Designing a nanobody against a lipocalin-like protein

The target, a lipocalin-like domain-containing protein from a Verrucomicrobiota bacterium: MNLKKQIAVIVLALTATTSPVWSQDRQPLPSPTAHTLHGTWRVTRTGVDCITGQDILSFPAIMTFNQGGTYTGYGVPPGGDPGQGTEYGVWQREPGSHNYSNRAVFYSYTAEGDFDGRGEATEAIQLTTADSFTGTGTVQIFDADGNLIATICATSTGTRFE

The starting nanobody: DVQLVESGGGSVQAGGSLRLSCAASGRTLSIYGVAWFRQAPGKEREFVVAIGARRRSTSYADSVKGRFTISVDNAKDTVYLQMNSLKPEDTAVYYCAAWFLNPEDKTVQPYWGLGTQVTVSS

Folding the sequences together gives this model.
Amino acid sequence: MNLKKQIAVIVLALTATTSPVWSQDRQPLPSPTAHTLHGTWRVTRTGVDCITGQDILSFPAIMTFNQGGTYTGYGVPPGGDPGQGTEYGVWQREPGSHNYSNRAVFYSYTAEGDFDGRGEATEAIQLTTADSFTGTGTVQIFDADGNLIATICATSTGTRFE
Amino acid sequence: DVQLVESGGGSVQAGGSLRLSCAASGRTLSIYGVAWFRQAPGKEREFVVAIGARRRSTSYADSVKGRFTISVDNAKDTVYLQMNSLKPEDTAVYYCAAWFLNPEDKTVQPYWGLGTQVTVSS
Repeated sequence: MNLKKQIAVIVLALTATTSPVWSQDRQPLPSPTAHTLHGTWRVTRTGVDCITGQDILSFPAIMTFNQGGTYTGYGVPPGGDPGQGTEYGVWQREPGSHNYSNRAVFYSYTAEGDFDGRGEATEAIQLTTADSFTGTGTVQIFDADGNLIATICATSTGTRFE
Repeated sequence: DVQLVESGGGSVQAGGSLRLSCAASGRTLSIYGVAWFRQAPGKEREFVVAIGARRRSTSYADSVKGRFTISVDNAKDTVYLQMNSLKPEDTAVYYCAAWFLNPEDKTVQPYWGLGTQVTVSS
């Protein structure tokens, strides 16, 4: 096949520019009907008893799962420090499923600005619809010396922001 | 094992003050966090205030901010709720809830008190 024929085929494909693919130069943010975790979500997080699963208390959060597998979120439980509610991490899809894993860290500091430890969160997330999910996970709390001082169990429900 | 017992409830005129106590007994666990909830007749239980044991950060419901103060005395295993400038709408059963660390696996365990009645008359 010569070069002119290949160029003509490419040009003809491009001249069918009424297709949605060609107009995607100015695509909006991902649709709320996307069938992946990608996007921003309104979340209710609920602390639960690790043994019985009984709900303890709930609080609002927001979670953003970026294309490429990075994650950021914000939420502060009652009694927490509003300035230390941001978490950063990664997420991935379990191949061939609606199941995802999320792993995140947040750091804690004293009012004086001294390092006071970290939280390490892991969560298993399942899309229940294109615009909703449930999650279960744990947060391990470490002091400034790196000692584990608490493990907290939690569930989540999310609805797609947009 | 761990029992929470509320005290300090009672009747008071609007504008008055009450101090609730919630005492833990039989414990071998460290306090991780504490919250107070209240339930008025015919209403759902609502959040009042929480305090974190480590940082002592507090979170108050808007309806009680500036009037209520929570504190924890770890030496006595006692939680206090100071309630000032009481209003008739503060009438409810008040429950304390405390989270204790399980020493074996470091998981937090919730415990609830039985509740104490607060009645504020106009």

Numbering was sequential along each chain. Initially, the nanobody's CDR3 paired backbone to backbone with target strand residue T151 and covered target I56 and L57. CDR1 lay on target A150 and I152, while CDR2 reached target P78, D81 and D116. All structures and binding outcomes here came from computation, not measurement.

Round 1 changed binder CDR1 with Y32K, and predicted affinity was far lower than at the start. The tyrosine had rested on target A150 and I152, and the lysine variant could not be reliably placed. A charged group probably suited that nonpolar patch poorly.

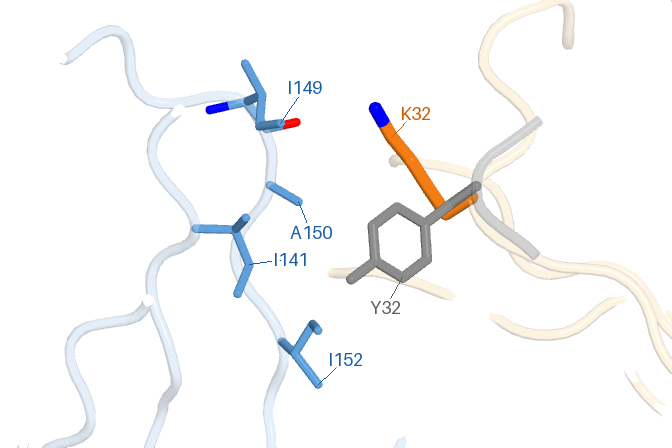
Y32K overlaid on the earlier pose near target A150 and I152, with the old side chain gray, the new orange and target residues blue. Only one of the repeated predictions is pictured each time, with dashes for its possible hydrogen bonds; a bond that most other predictions lack is treated as absent in the text.

Round 2 combined W99G and L101Y in CDR3, and modelled binding dropped sharply. Binder W99 had covered target I56 and L57, and binder L101 had met target A150. No dependable pose emerged. Losing the large indole was a plausible cause, though neither change was tested alone.

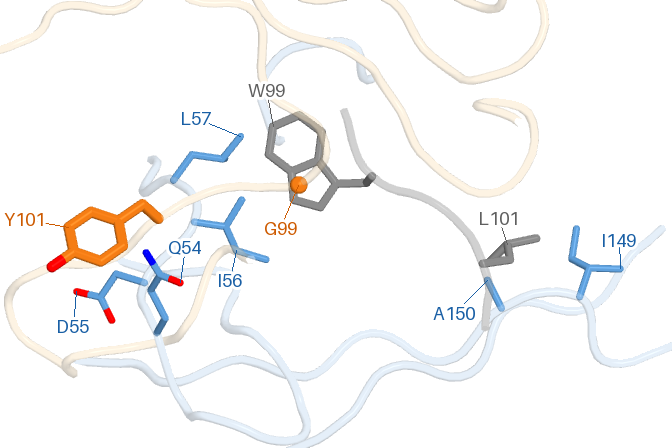
W99G and L101Y overlaid on the earlier pose near target I56, L57 and A150.

Round 3 paired Y32L with G52L in CDR2, and was predicted to bind much worse than the working design. The model again found no convincing arrangement. Leucine may have replaced the ring poorly, or crowded the spot where binder G52 had grazed target G79.

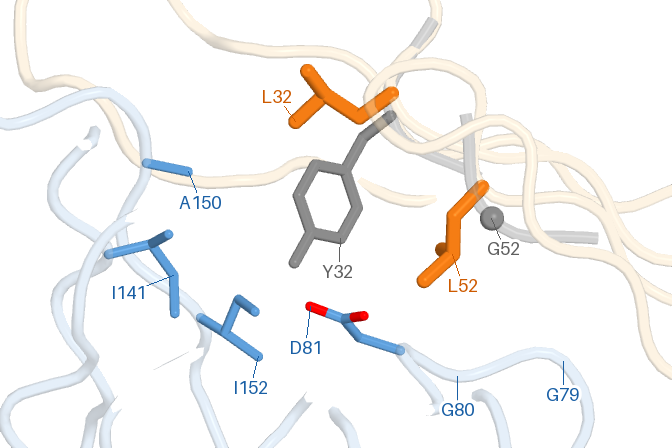
Y32L and G52L near target A150, I152 and G79.

Round 4 brought T107I and Q109H into CDR3, and predicted binding improved. Binder I107 kept the threonine's contact with target C50 but lost T151, while binder H109 settled against target I51, which the glutamine had only brushed. Either change might have improved the fit to this nonpolar stretch of loop. Both entered the working design.

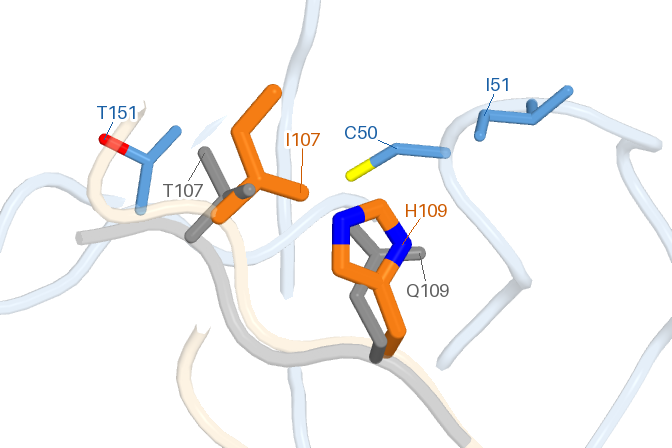
T107I and Q109H near target C50, I51 and T151, with the old binder overlaid on the new pose.

Round 5 tried Y32N, and computed affinity was lower than the working design's. The asparagine held no lasting contact, the pose shifted, and binder R54 left target I149. As with the earlier replacements, this suggested that the aromatic ring helped seat the nanobody on target A150 and I152.

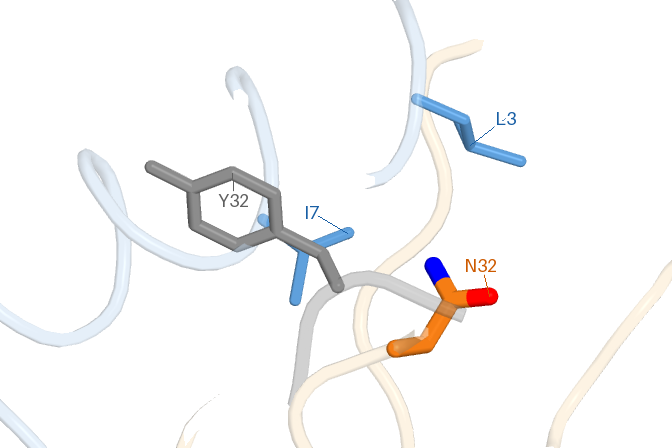
Y32N with target L3 and I7, the old binder overlaid on the new pose.

Round 6 made P110N in CDR3, and modelled binding rose sharply. The proline had leaned on target D49 and I56. Asparagine kept both, hydrogen-bonded to D49 through its own backbone, and lay against target Q54, bonding to that residue's backbone. Binder H109 also gained a hydrogen bond to target D49, and framework F37 reached target I56. Proline lacks both a backbone NH and a polar side chain, so supplying them probably explained the gain. The change was kept.

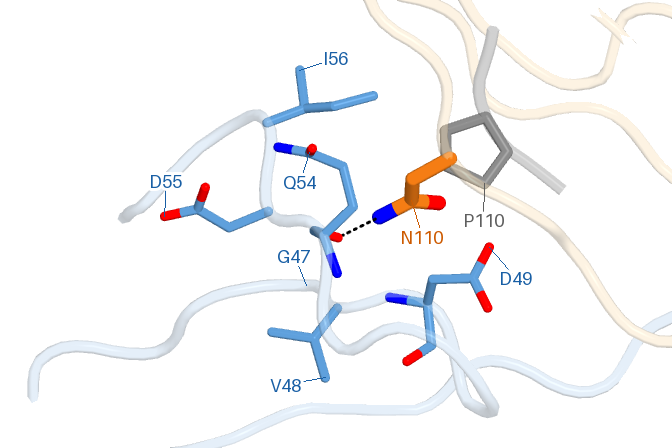
P110N beside target D49, Q54 and I56.

Round 7 tested G33F in CDR1, which was expected to bind worse than the working design. Where glycine had made no stable contact, the ring met target L57, P78 and G79, and binder S57 bonded to the target G80 backbone. However, binder W99 lost target L57 and binder N110 stopped resting on target Q54. The added bulk apparently displaced more useful packing.

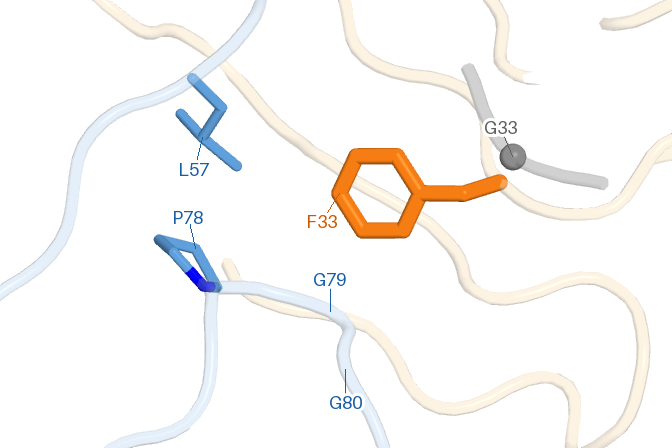
G33F beside target L57, P78 and G79.

Round 8 combined A98Y and L101F in CDR3, and predicted binding was badly impaired. Binder Y98 lost the alanine's slight touch on target I56, and binder F101 traded the leucine's packing on target A150 for a graze of I149. Binder F37 and A97 left target I56, and H109 lost its hydrogen bond to target D49. One or both rings seemed too bulky for the loop's fit.

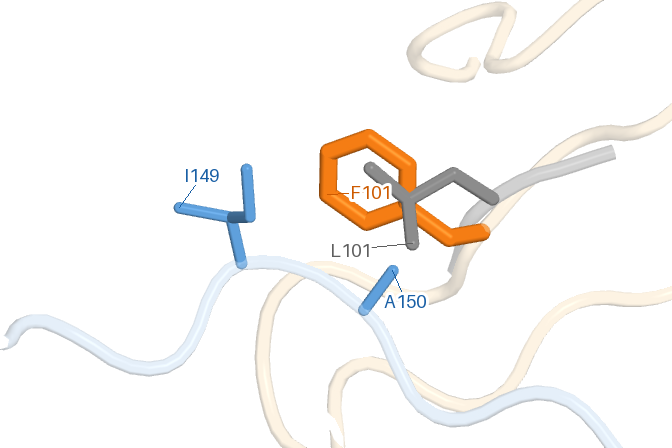
L101F near target I149 and A150.

Round 9 tried T58I in CDR2, and computed affinity was about the same. Both side chains only skimmed target G79, so the extra nonpolar surface presumably had little to cover. The working design kept threonine.

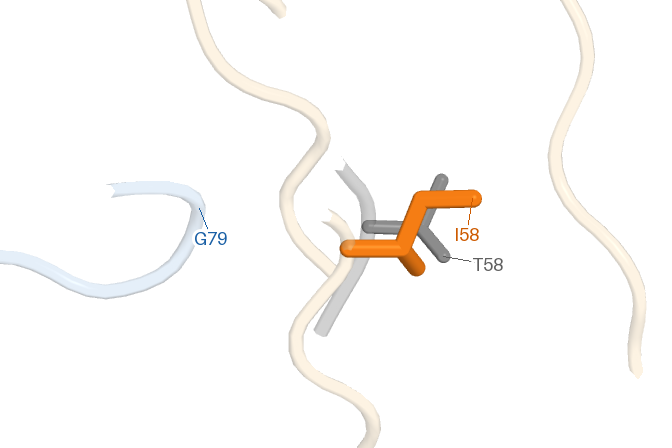
T58I near target G79.

Round 10 paired G33P with G52N, and modelled binding fell steeply. Neither binder glycine had offered much contact, with G52 just reaching target G79, yet the variant had no trustworthy pose. These positions may have needed glycine's small size or backbone freedom.

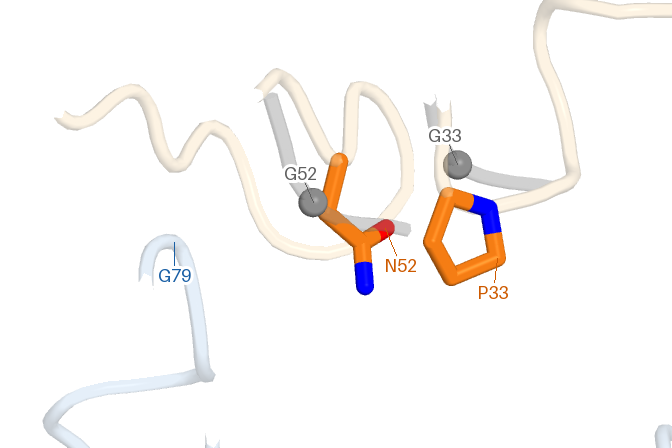
G33P and G52N overlaid on the earlier pose near target G79.

Round 11 introduced S57K in CDR2 and Y111R in CDR3, and was predicted to bind much worse. Binder K57 added target P82 to the serine's G79 contact, and binder R111 formed a salt bridge with target D49, where tyrosine had brushed target I56. Binder N110 lost its packing on target Q54, but the contacts hardly explained so large a drop.

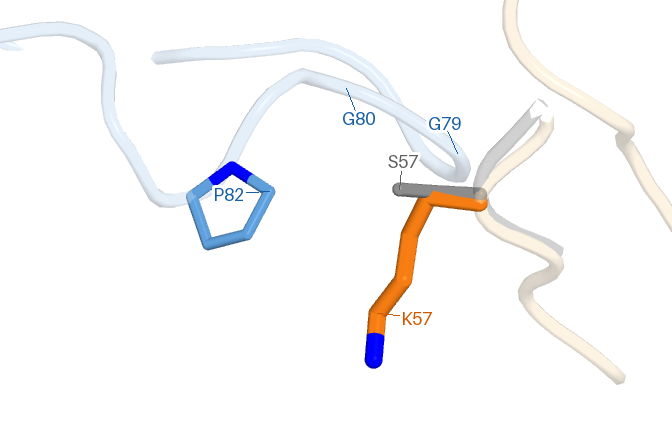
S57K beside target G79, G80 and P82.

Round 12 tested N110T, and predicted binding was impaired. Threonine kept the backbone bond to target D49 and the packing on D49 and I56, but lost target Q54 entirely, while binder H109 packed less against target D49. The backbone NH was apparently only part of asparagine's advantage, with its amide supplying more.

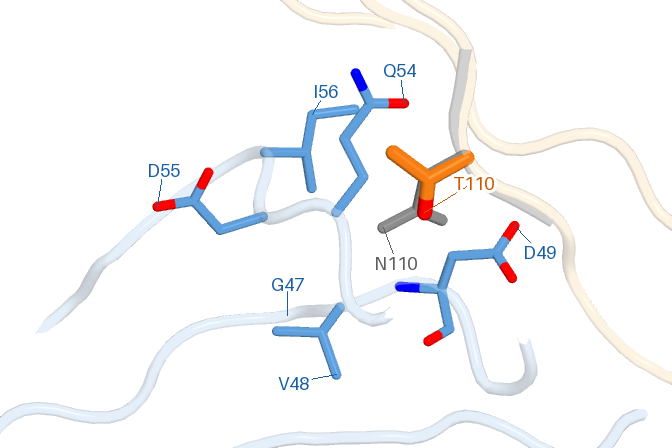
N110T beside target D49, Q54 and I56.

Round 13 combined A50L in CDR2 with N110M, and computed affinity was far lower. Binder L50 only skirted target P78, on which alanine had sat. Methionine kept the backbone bond to target D49 but could not hydrogen-bond to target Q54 as asparagine had. Although binder H109 regained target I51, binder F37 lost target I56 and L57, and A97 lost I56. Either larger side chain might have pried this patch open.

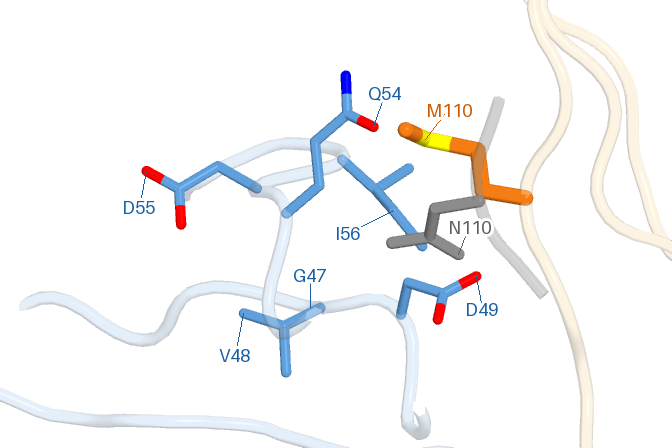
N110M beside target D49, Q54 and I56.

Round 14 paired S59Y in CDR2 with A97V at the base of CDR3, and modelled binding declined greatly. Binder Y59 lay on target P78 as serine had, but V97 lost the alanine's contact with target I56. Despite some new contacts elsewhere, binder F37, W99 and K106 left target I56, L57 and I149, respectively. Disruption of that nonpolar packing, by either change, was the likely cost.

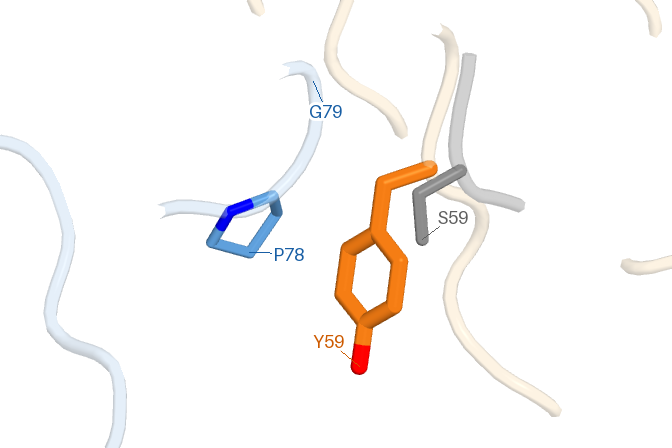
S59Y near target P78 and G79.

Round 15 tried R55G in CDR2, which was expected to bind about as well as the working design. The arginine had lain against target D81 and formed a salt bridge with target D116, and glycine did neither. That ion pair apparently contributed little net benefit, but arginine stayed.

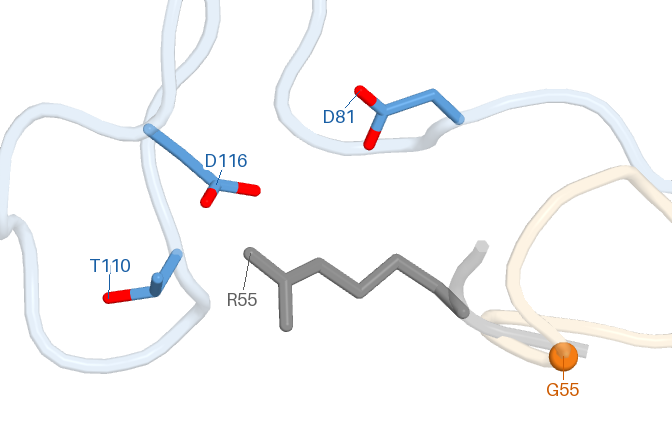
R55G near target D81, T110 and D116.

Round 16 combined R55K and S57T, and predicted binding improved. Binder K55 formed salt bridges with target D81 as well as D116 and hydrogen-bonded to the target Y109 backbone. Binder T57 added target P82 to the serine's G79 contact. Lysine may have fitted between the acids better, or threonine's methyl may have helped, but their shares were not separated. Both were kept.

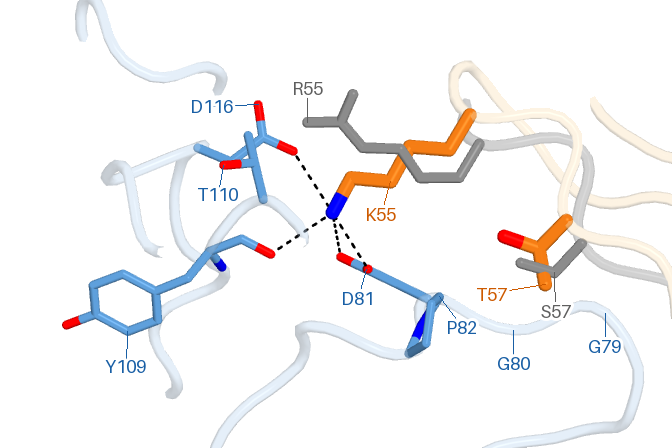
R55K and S57T near target G79, D81, P82, Y109 and D116.

The best design overall carried R55K, S57T, T107I, Q109H and P110N, with a confidently modelled interface and far better predicted binding than the start: DVQLVESGGGSVQAGGSLRLSCAASGRTLSIYGVAWFRQAPGKEREFVVAIGARKRTTSYADSVKGRFTISVDNAKDTVYLQMNSLKPEDTAVYYCAAWFLNPEDKIVHNYWGLGTQVTVSS

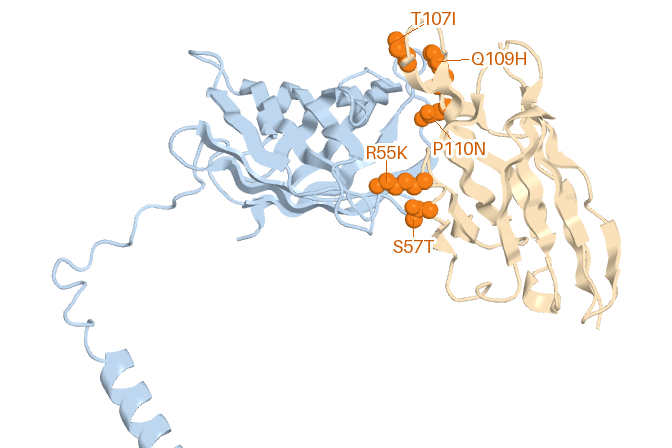
The final complex, with the target pale blue, the binder pale orange and the changed side chains as orange spheres.

Against this target, the predictions favored a close nonpolar fit bordered by well-placed hydrogen bonds. Binder Y32 supplied an aromatic ring for target A150 and I152, binder F37, A97 and W99 covered the target I56 and L57 patch, and binder K106 and V108 paired with the target T151 backbone. The clearest single gain was asparagine at binder 110, offering a backbone NH to target D49 and an amide to the target Q54 backbone. Binder I107 with H109, and K55 with T57, were favored as pairs.

The predictions argued against replacing binder Y32 or N110 and against a bulky residue at binder 33. Enlarging binder 50, 52, 97, 98 or 101 also looked risky, though that evidence came only from paired changes. Added rings and salt bridges were generally a poor trade when they came with lost packing on target Q54, I56 or L57.